# Side-chain replacements in a minibinder against a CapF domain protein

The target is the bacterial capsular polysaccharide assembling protein CapF C-terminal domain-containing protein.

Target sequence: MKMNVDNRGSFTELVHTLNCGQVSINISKPGITKGEHWHNTKWEQFIVVSGHGLIQLRKEGTDEVLDYEVSGDKIQSVIMLPGYTHNIINLSDTEDLVTVMYCNEIFDPNRPDTYFDKVEK

Starting minibinder sequence: SFIQPFDPEQLEMAADMAVAALKGNPELREQFEKALRRSIKKNPENAELYREFLDRVLERLDQ

Predicted structure:
């Protein structure tokens, strides 16, 4: 099945209908960075619902870092496509960063599909 | 673009995700509710939308 990475409608339909993906809620303490990895087939969606953070993305094999500042003051959804190394950084000195996280695949220890690469070289 | 606004379509998706993450986890549910109520208080312009999001999550968790 082709990865659906085009318009918002197709992407949203896949998330709503999938029962086989993984969902979690992450709570990062002030100053914590998580991530620094990319996937071959997995894609992820992060929705920061509280706090103040930065999500950075970089396509593997390139140098451009894309910055998306996110916060509970203006809740937004950020999509991490396969082939993009990404992180999420709590920019607050005092507040937790609370994020709803979706991944379209269930973790398989025989096929982890998670590769370390710092977003900022 | 990799970033999308929190419109009604995204609200439905986020609610399904939150319900799935919170089922069977009352401590996390409490932390999530507190965090979202903080965001609602800080952002009166979007408070109605964010309250609808929270209410939908809590309602579905109680079903």
């Amino acid at each position: 099945m082709k990865m659906n990475v085009d318009n918002r409608g197709s992407f949203t339909e896949l998330v709503h209908t999938l029962n086989c993906g993984q969902v979690s809620i992450n709570i990062s303490k002030p100053g914590i960075t998580k991530g620094e990895h990319w996937h071959n087939t997995k894609w992820e969606q992060f929705i920061v619902v509280s706090g103040h953070g930065l999500i950075q993305l970089r396509k593997e094999g390139t140098d451009e870092v894309l910055d998306y500042e996110v916060s509970g003051d203006k809740i937004q959804s950020v999509i991490m496509l396969p082939g993009y190394t990404h992180n999420i950084i709590n920019l607050s000195d005092t507040e937790d960063l609370v994020t709803v996280m979706y991944c379209n695949e269930i973790f398989d220890p025989n096929r982890p599909d998670t590769y370390f690469d710092k977003v900022e070289k | 673009s990799f970033i999308q606004p929190f419109d009604p379509e995204q609200l439905e998706m986020a609610a399904d995700m939150a319900v799935a993450a919170l089922k069977g986890n009352p401590e996390l549910r409490e932390q999530f509710e507190k965090a979202l109520r903080r965001s609602i208080k800080k952002n009166p312009e979007n408070a109605e939308l964010y309250r609808e999001f929270l209410d939908r999550v809590l309602e579905r968790l109680d079903q």

All structures and outcomes here are computed predictions, with nothing measured in a laboratory.

## The first helix and its neighbours

With methionine in place of Glu9 in the binder's first helix, predicted affinity holds steady. The glutamate only grazes target Arg8 and Thr12, and methionine finds no lasting partner. The starting design remains the current lead.

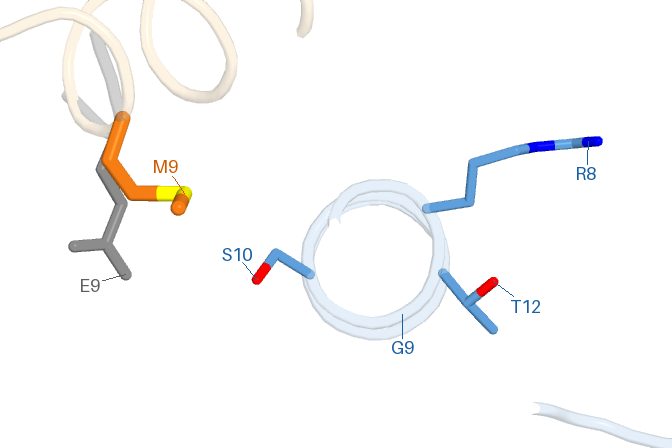
Methionine in place of Glu9 near target Arg8 and Thr12, with the old side chain gray, the new one orange and target residues blue. Dashes in these pictures mark polar contacts in a single prediction; the text counts only contacts that most of the models share.

Tyrosine in place of Ala21, together with methionine in place of Phe32, is likely to be highly detrimental to binding. Ala21 fits against target Val23, Ser24 and Ile25, while Phe32, on the second helix, meets target Ile25 and Val49. No reliable complex emerges. Tyrosine may be too bulky, but the two effects cannot be separated.

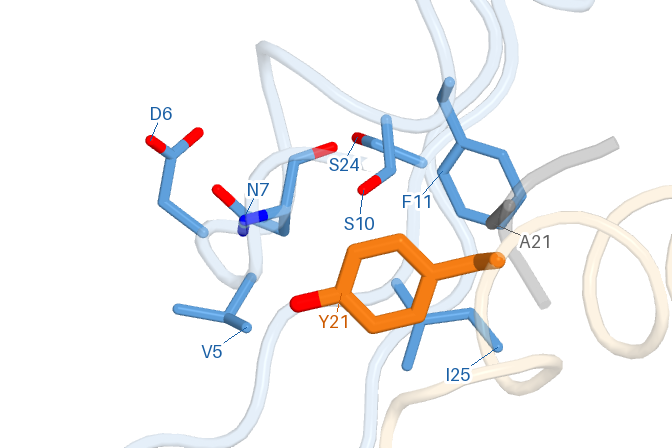
Tyrosine in place of Ala21 near target Phe11, Ser24 and Ile25.

Tryptophan in place of Ala18, with leucine in place of Gln31, strongly disfavors modelled binding. Ala18 lies just within reach of target Val100, and Gln31 rests on target Ile27. The candidate cannot be placed with confidence, possibly because the indole ring lacks room.

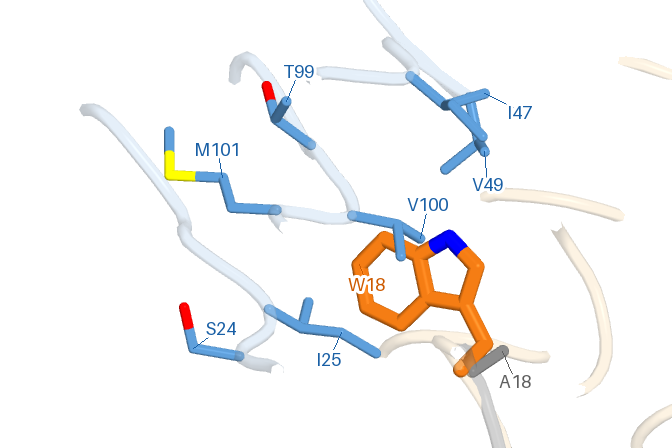
Tryptophan in place of Ala18, laid onto the earlier pose, near target Ile25, Ile47 and Val100.

The candidate with lysine in place of Met17 and methionine in place of Gln31 is predicted to bind far less tightly. Met17 occupies a hydrophobic patch formed by target Val23, Ile47, Val100 and Tyr102. Burying a charge there would plausibly be costly, although the new arrangement is uncertain and Gln31 changes too.

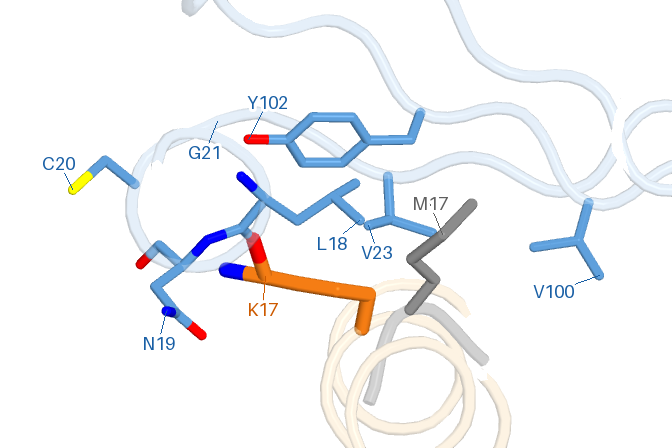
Lysine in place of Met17 near target Val23, Val100 and Tyr102.

With serine in place of Asp16 and glutamine in place of Asn43, the computed association is about as strong as in the current lead. Serine gives up contact with target His16. Glutamine, in the loop after the second helix, still touches target Asp73 but loses the hydrogen bond to its backbone. Binder Asn46 and Tyr50 bond there instead, perhaps compensating.

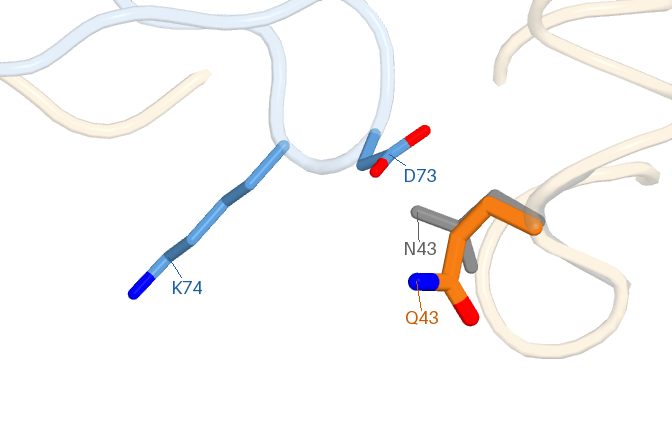
Glutamine in place of Asn43 near target Asp73 and Lys74.

## The N-terminal loop and the helical face

With methionine in place of Phe2 and alanine in place of Met13, predicted affinity falls sharply. In the N-terminal loop, Phe2 nestles among target Leu57, Leu66, Tyr68, Leu81 and Tyr84. Methionine keeps the backbone hydrogen bond to target Ile79 but no longer reaches Leu66. Alanine loses Met13's packing against target Thr12, Val15 and Gln45. Reduced hydrophobic burial at either site could be responsible.

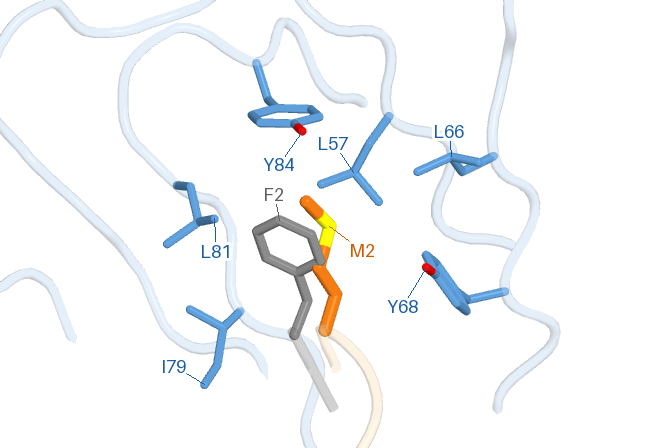
Methionine in place of Phe2 among target Leu57, Leu66, Tyr68, Leu81 and Tyr84.

Arginine in place of Ala14, with aspartate in place of Ala21, is expected to be very harmful to binding. These first-helix alanines face largely nonpolar surface: Ala14 brushes target Ile47, and Ala21 lies against target Val23 to Ile25. Larger, charged groups probably fit poorly, though there is no dependable structure to confirm this.

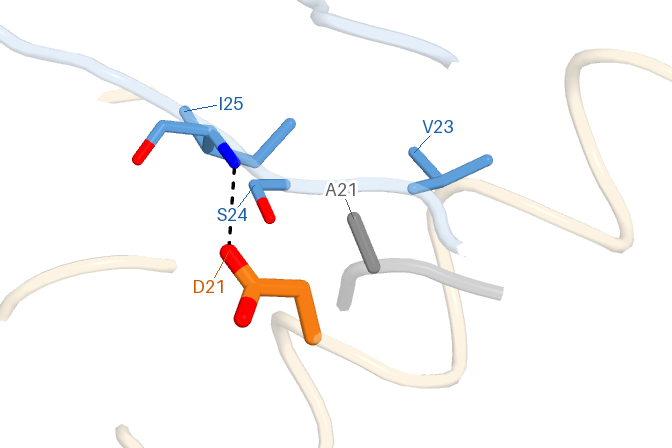
Aspartate in place of Ala21 beside target Val23, Ser24 and Ile25.

Valine in place of Ile3, within the N-terminal loop, favors predicted binding, and this candidate becomes the current lead. Valine retains packing against target Tyr68 and Gln76 while dropping Val78. The gain belongs to this single replacement, but the contacts do not explain it.

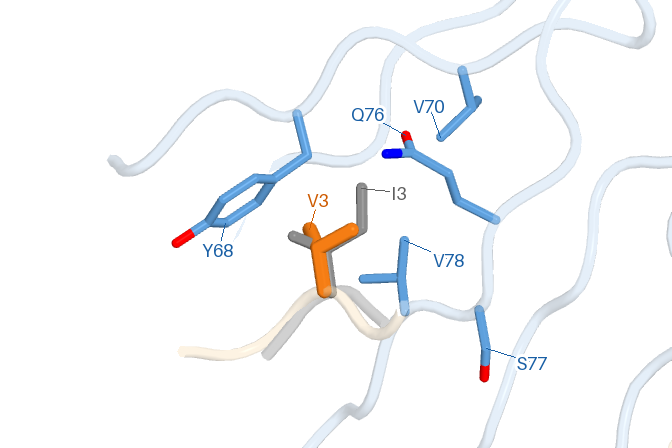
Valine in place of Ile3 near target Tyr68, Gln76 and Val78.

The candidate with isoleucine in place of Phe32 and serine in place of Ala35 is modelled to bind much less tightly than the current lead. Isoleucine meets target Val98 rather than Ile25 and Val49. Serine hydrogen-bonds to target Asp96, whereas the alanine backbone bonds to target Ser50. The binder shifts, and its Phe6 and Ser39 lose their contacts, suggesting that changes on the second helix can unsettle distant packing.

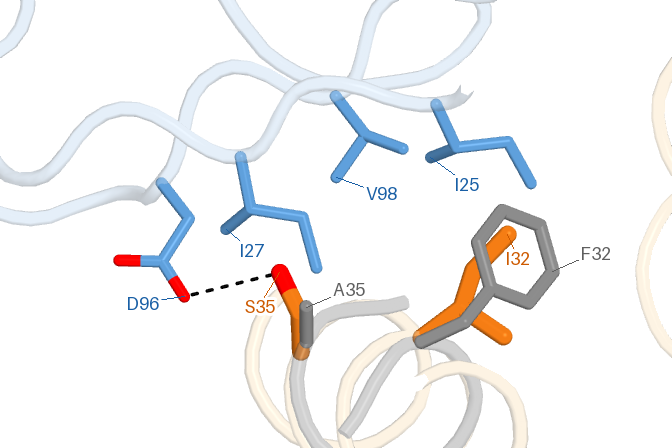
Isoleucine in place of Phe32 and serine in place of Ala35 near target Ile25, Ile27, Asp96 and Val98, with the old binder laid onto the new pose.

With isoleucine in place of Phe6 and glutamine in place of Glu9, the predicted association is far weaker. Isoleucine keeps the loop's contact with target Ile75 and adds Gln76, while binder position 9 stays unengaged. The binder moves, separating its Leu28 and Gln31 from target Ile25 and Ile27. Since position 9 tolerates methionine, loss of the aromatic ring is the likelier cause.

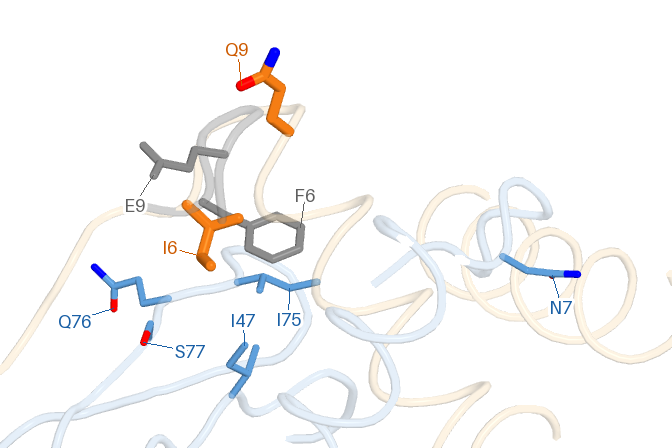
Isoleucine in place of Phe6 and glutamine in place of Glu9 near target Ile75, Gln76 and Ser77.

With aspartate in place of Glu9 and isoleucine in place of Asp16, computed affinity falls. In the current lead, Asp16 rests against target Val15. Neither new residue holds a contact, and the binder shifts, parting its Met13 from target Phe11. Lost packing at position 16 is an incomplete explanation, because the serine candidate also loses it without penalty.

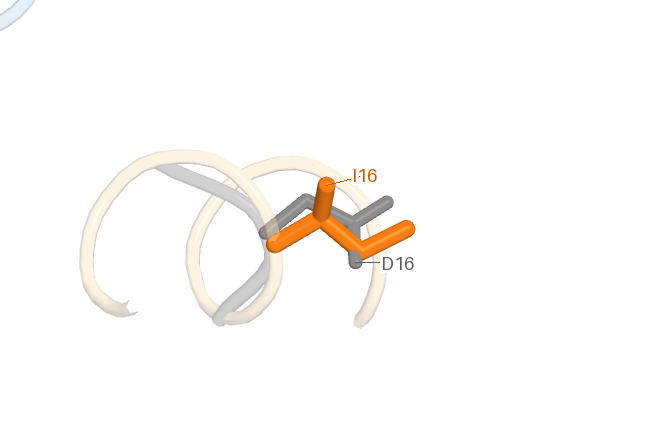
Isoleucine in place of Asp16, with the old binder laid onto the new pose and no target residue close enough to draw.

Arginine in place of Gln4, with leucine in place of Gln10, is predicted to benefit binding, and both are carried forward. Arginine preserves the backbone hydrogen bond with target Ser77. Leucine trades a hydrogen bond to target Gln45 for packing along Ile75, Gln76 and Ser77. The binder resettles, with its Phe6 gaining a backbone bond to target Ile75 and its Ala14 meeting target Ile47. Leucine may help seat the loop, although neither replacement is tested alone.

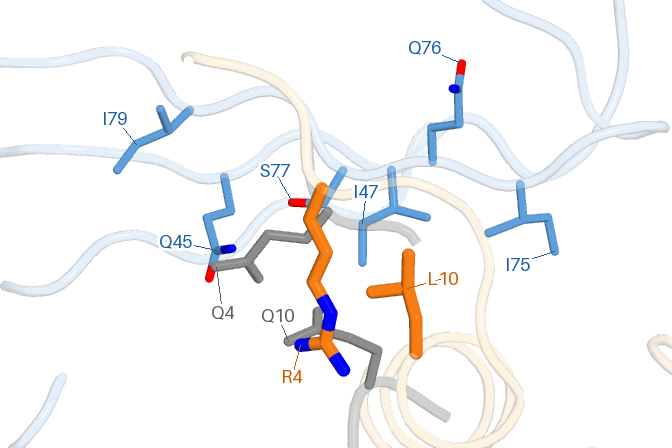
Arginine in place of Gln4 and leucine in place of Gln10 near target Gln45, Ile75, Gln76 and Ser77.

## The central hydrophobic patch and flanking loops

Alanine in place of Arg38, with phenylalanine in place of Tyr50, strongly disfavors predicted binding. Arg38 only skims target Thr94, and alanine makes no lasting contact. On the third helix, phenylalanine stays against target Gly72 and Asp73 but loses tyrosine's contact with target Ser50 and its hydrogen bond to the Asp73 backbone. The missing hydroxyl is a plausible cause.

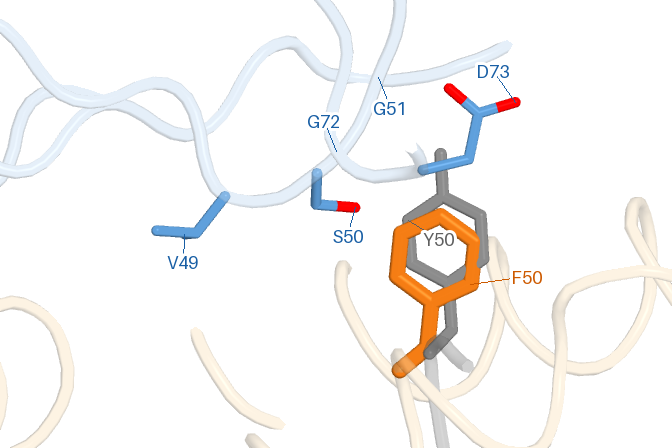
Phenylalanine in place of Tyr50 near target Ser50, Gly72 and Asp73.

The candidate with phenylalanine in place of Met17 and glutamate in place of Gln63 is expected to bind about as tightly as the current lead, which is retained. The ring keeps target Val23, Ile47, Val100 and Tyr102 but loses Phe11 and Met101, so this patch appears to accept different nonpolar shapes. Neither residue at the binder's C-terminus engages the target.

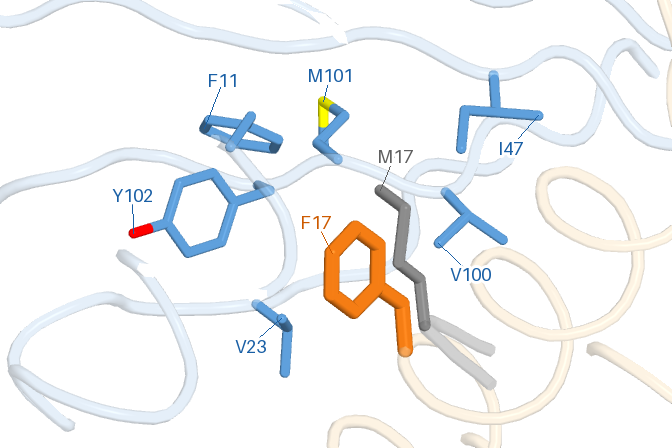
Phenylalanine in place of Met17 among target Val23, Ile47, Val100 and Tyr102.

With leucine in place of Met17 and isoleucine in place of Leu49, the modelled association is stronger, and both replacements enter the current lead. Leucine keeps only target Phe11, Val23 and Val100 from methionine's partners. On the third helix, Ile49 settles against target Asp73, which Leu49 scarcely reaches, and binder Phe53 gains contact with target Ile75. A better fit at either site could underlie the gain.

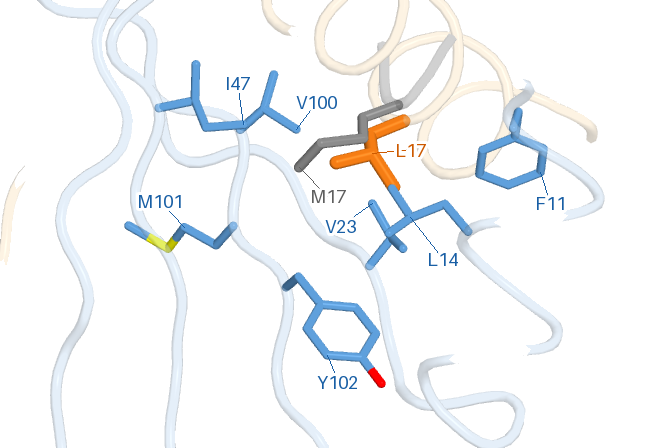
Leucine in place of Met17 near target Phe11, Val23 and Val100.

With asparagine in place of Val3 and leucine in place of Phe6, predicted affinity drops. Asparagine leaves target Tyr68 and Gln76 and merely brushes Lys74. Leucine still touches target Ile75, but the backbone hydrogen bond disappears. Binder Phe2 also loses target Leu57, Leu66 and Tyr68, suggesting a loosened N-terminal loop.

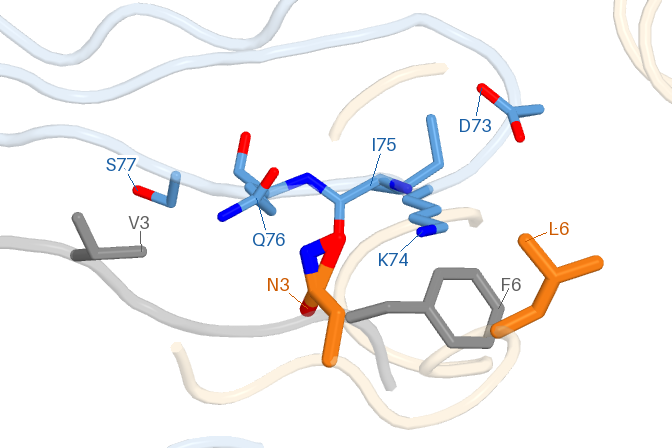
Asparagine in place of Val3 and leucine in place of Phe6 near target Lys74, Ile75 and Gln76, with the old binder laid onto the new pose.

Tyrosine in place of Phe32, with valine in place of Asn43, is predicted to be severely detrimental to binding. Tyrosine keeps the contacts with target Ile25 and Val98 but brings a hydroxyl to nonpolar surroundings. Valine touches target Glu95 without asparagine's hydrogen bond. Target Ile75 also loses its bond to binder Phe6 and its contact with binder Phe53. Either replacement could contribute, and neither is kept.

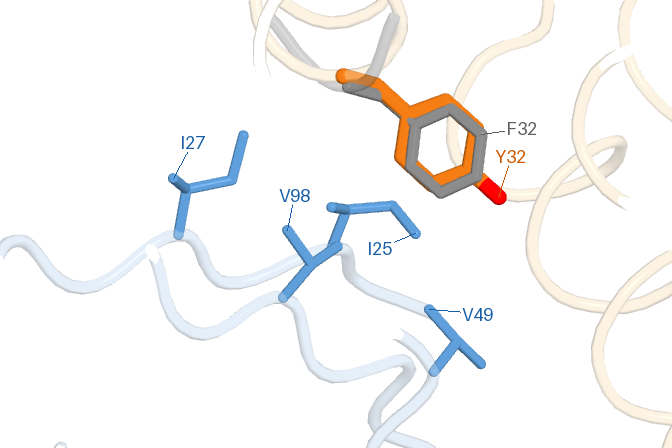
Tyrosine in place of Phe32 near target Ile25, Ile27, Val49 and Val98.

## The interface as a whole

The best design carries Val3, Arg4, Leu10, Leu17 and Ile49. It is predicted to bind far better than the starting design, and its interface is modelled with confidence.

Final sequence: SFVRPFDPELLEMAADLAVAALKGNPELREQFEKALRRSIKKNPENAEIYREFLDRVLERLDQ

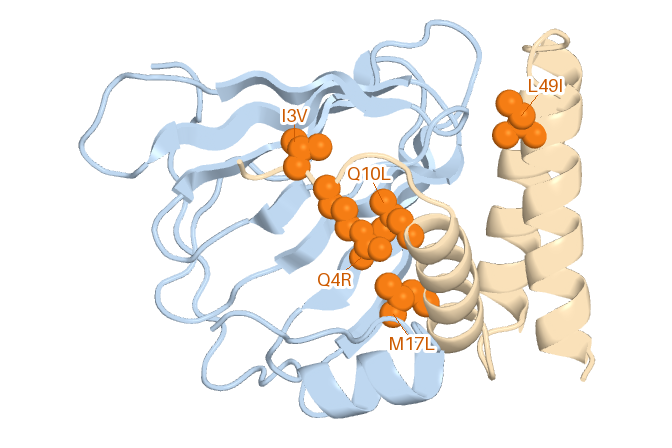
The final complex, with the target pale blue, the binder pale orange and the side chains that differ from the start as orange spheres.

The predictions favor an N-terminal loop whose backbone pairs with target Ile75, Ser77 and Ile79, with phenylalanines at binder positions 2 and 6 and valine at 3. On the first helix, they favor Leu10, introduced alongside Arg4, and a nonpolar residue at 17 facing target Val23 and Val100, with small alanines at binder positions 14, 18 and 21. Binder Phe32 covers target Ile25 and Val98, and binder Ile49 rests on target Asp73. Polar anchors come from binder Asn43, bonding to target Glu95, and binder Tyr50, bonding to the target backbone at Gly51 and Asp73.

The predictions disfavor bulk or charge at those alanines, charge at position 17, loss of the loop's aromatic rings, replacement of Phe32, and removal of hydrogen-bonding groups at 43 and 50. These cautions all rest on paired replacements, so each residue's share remains an inference.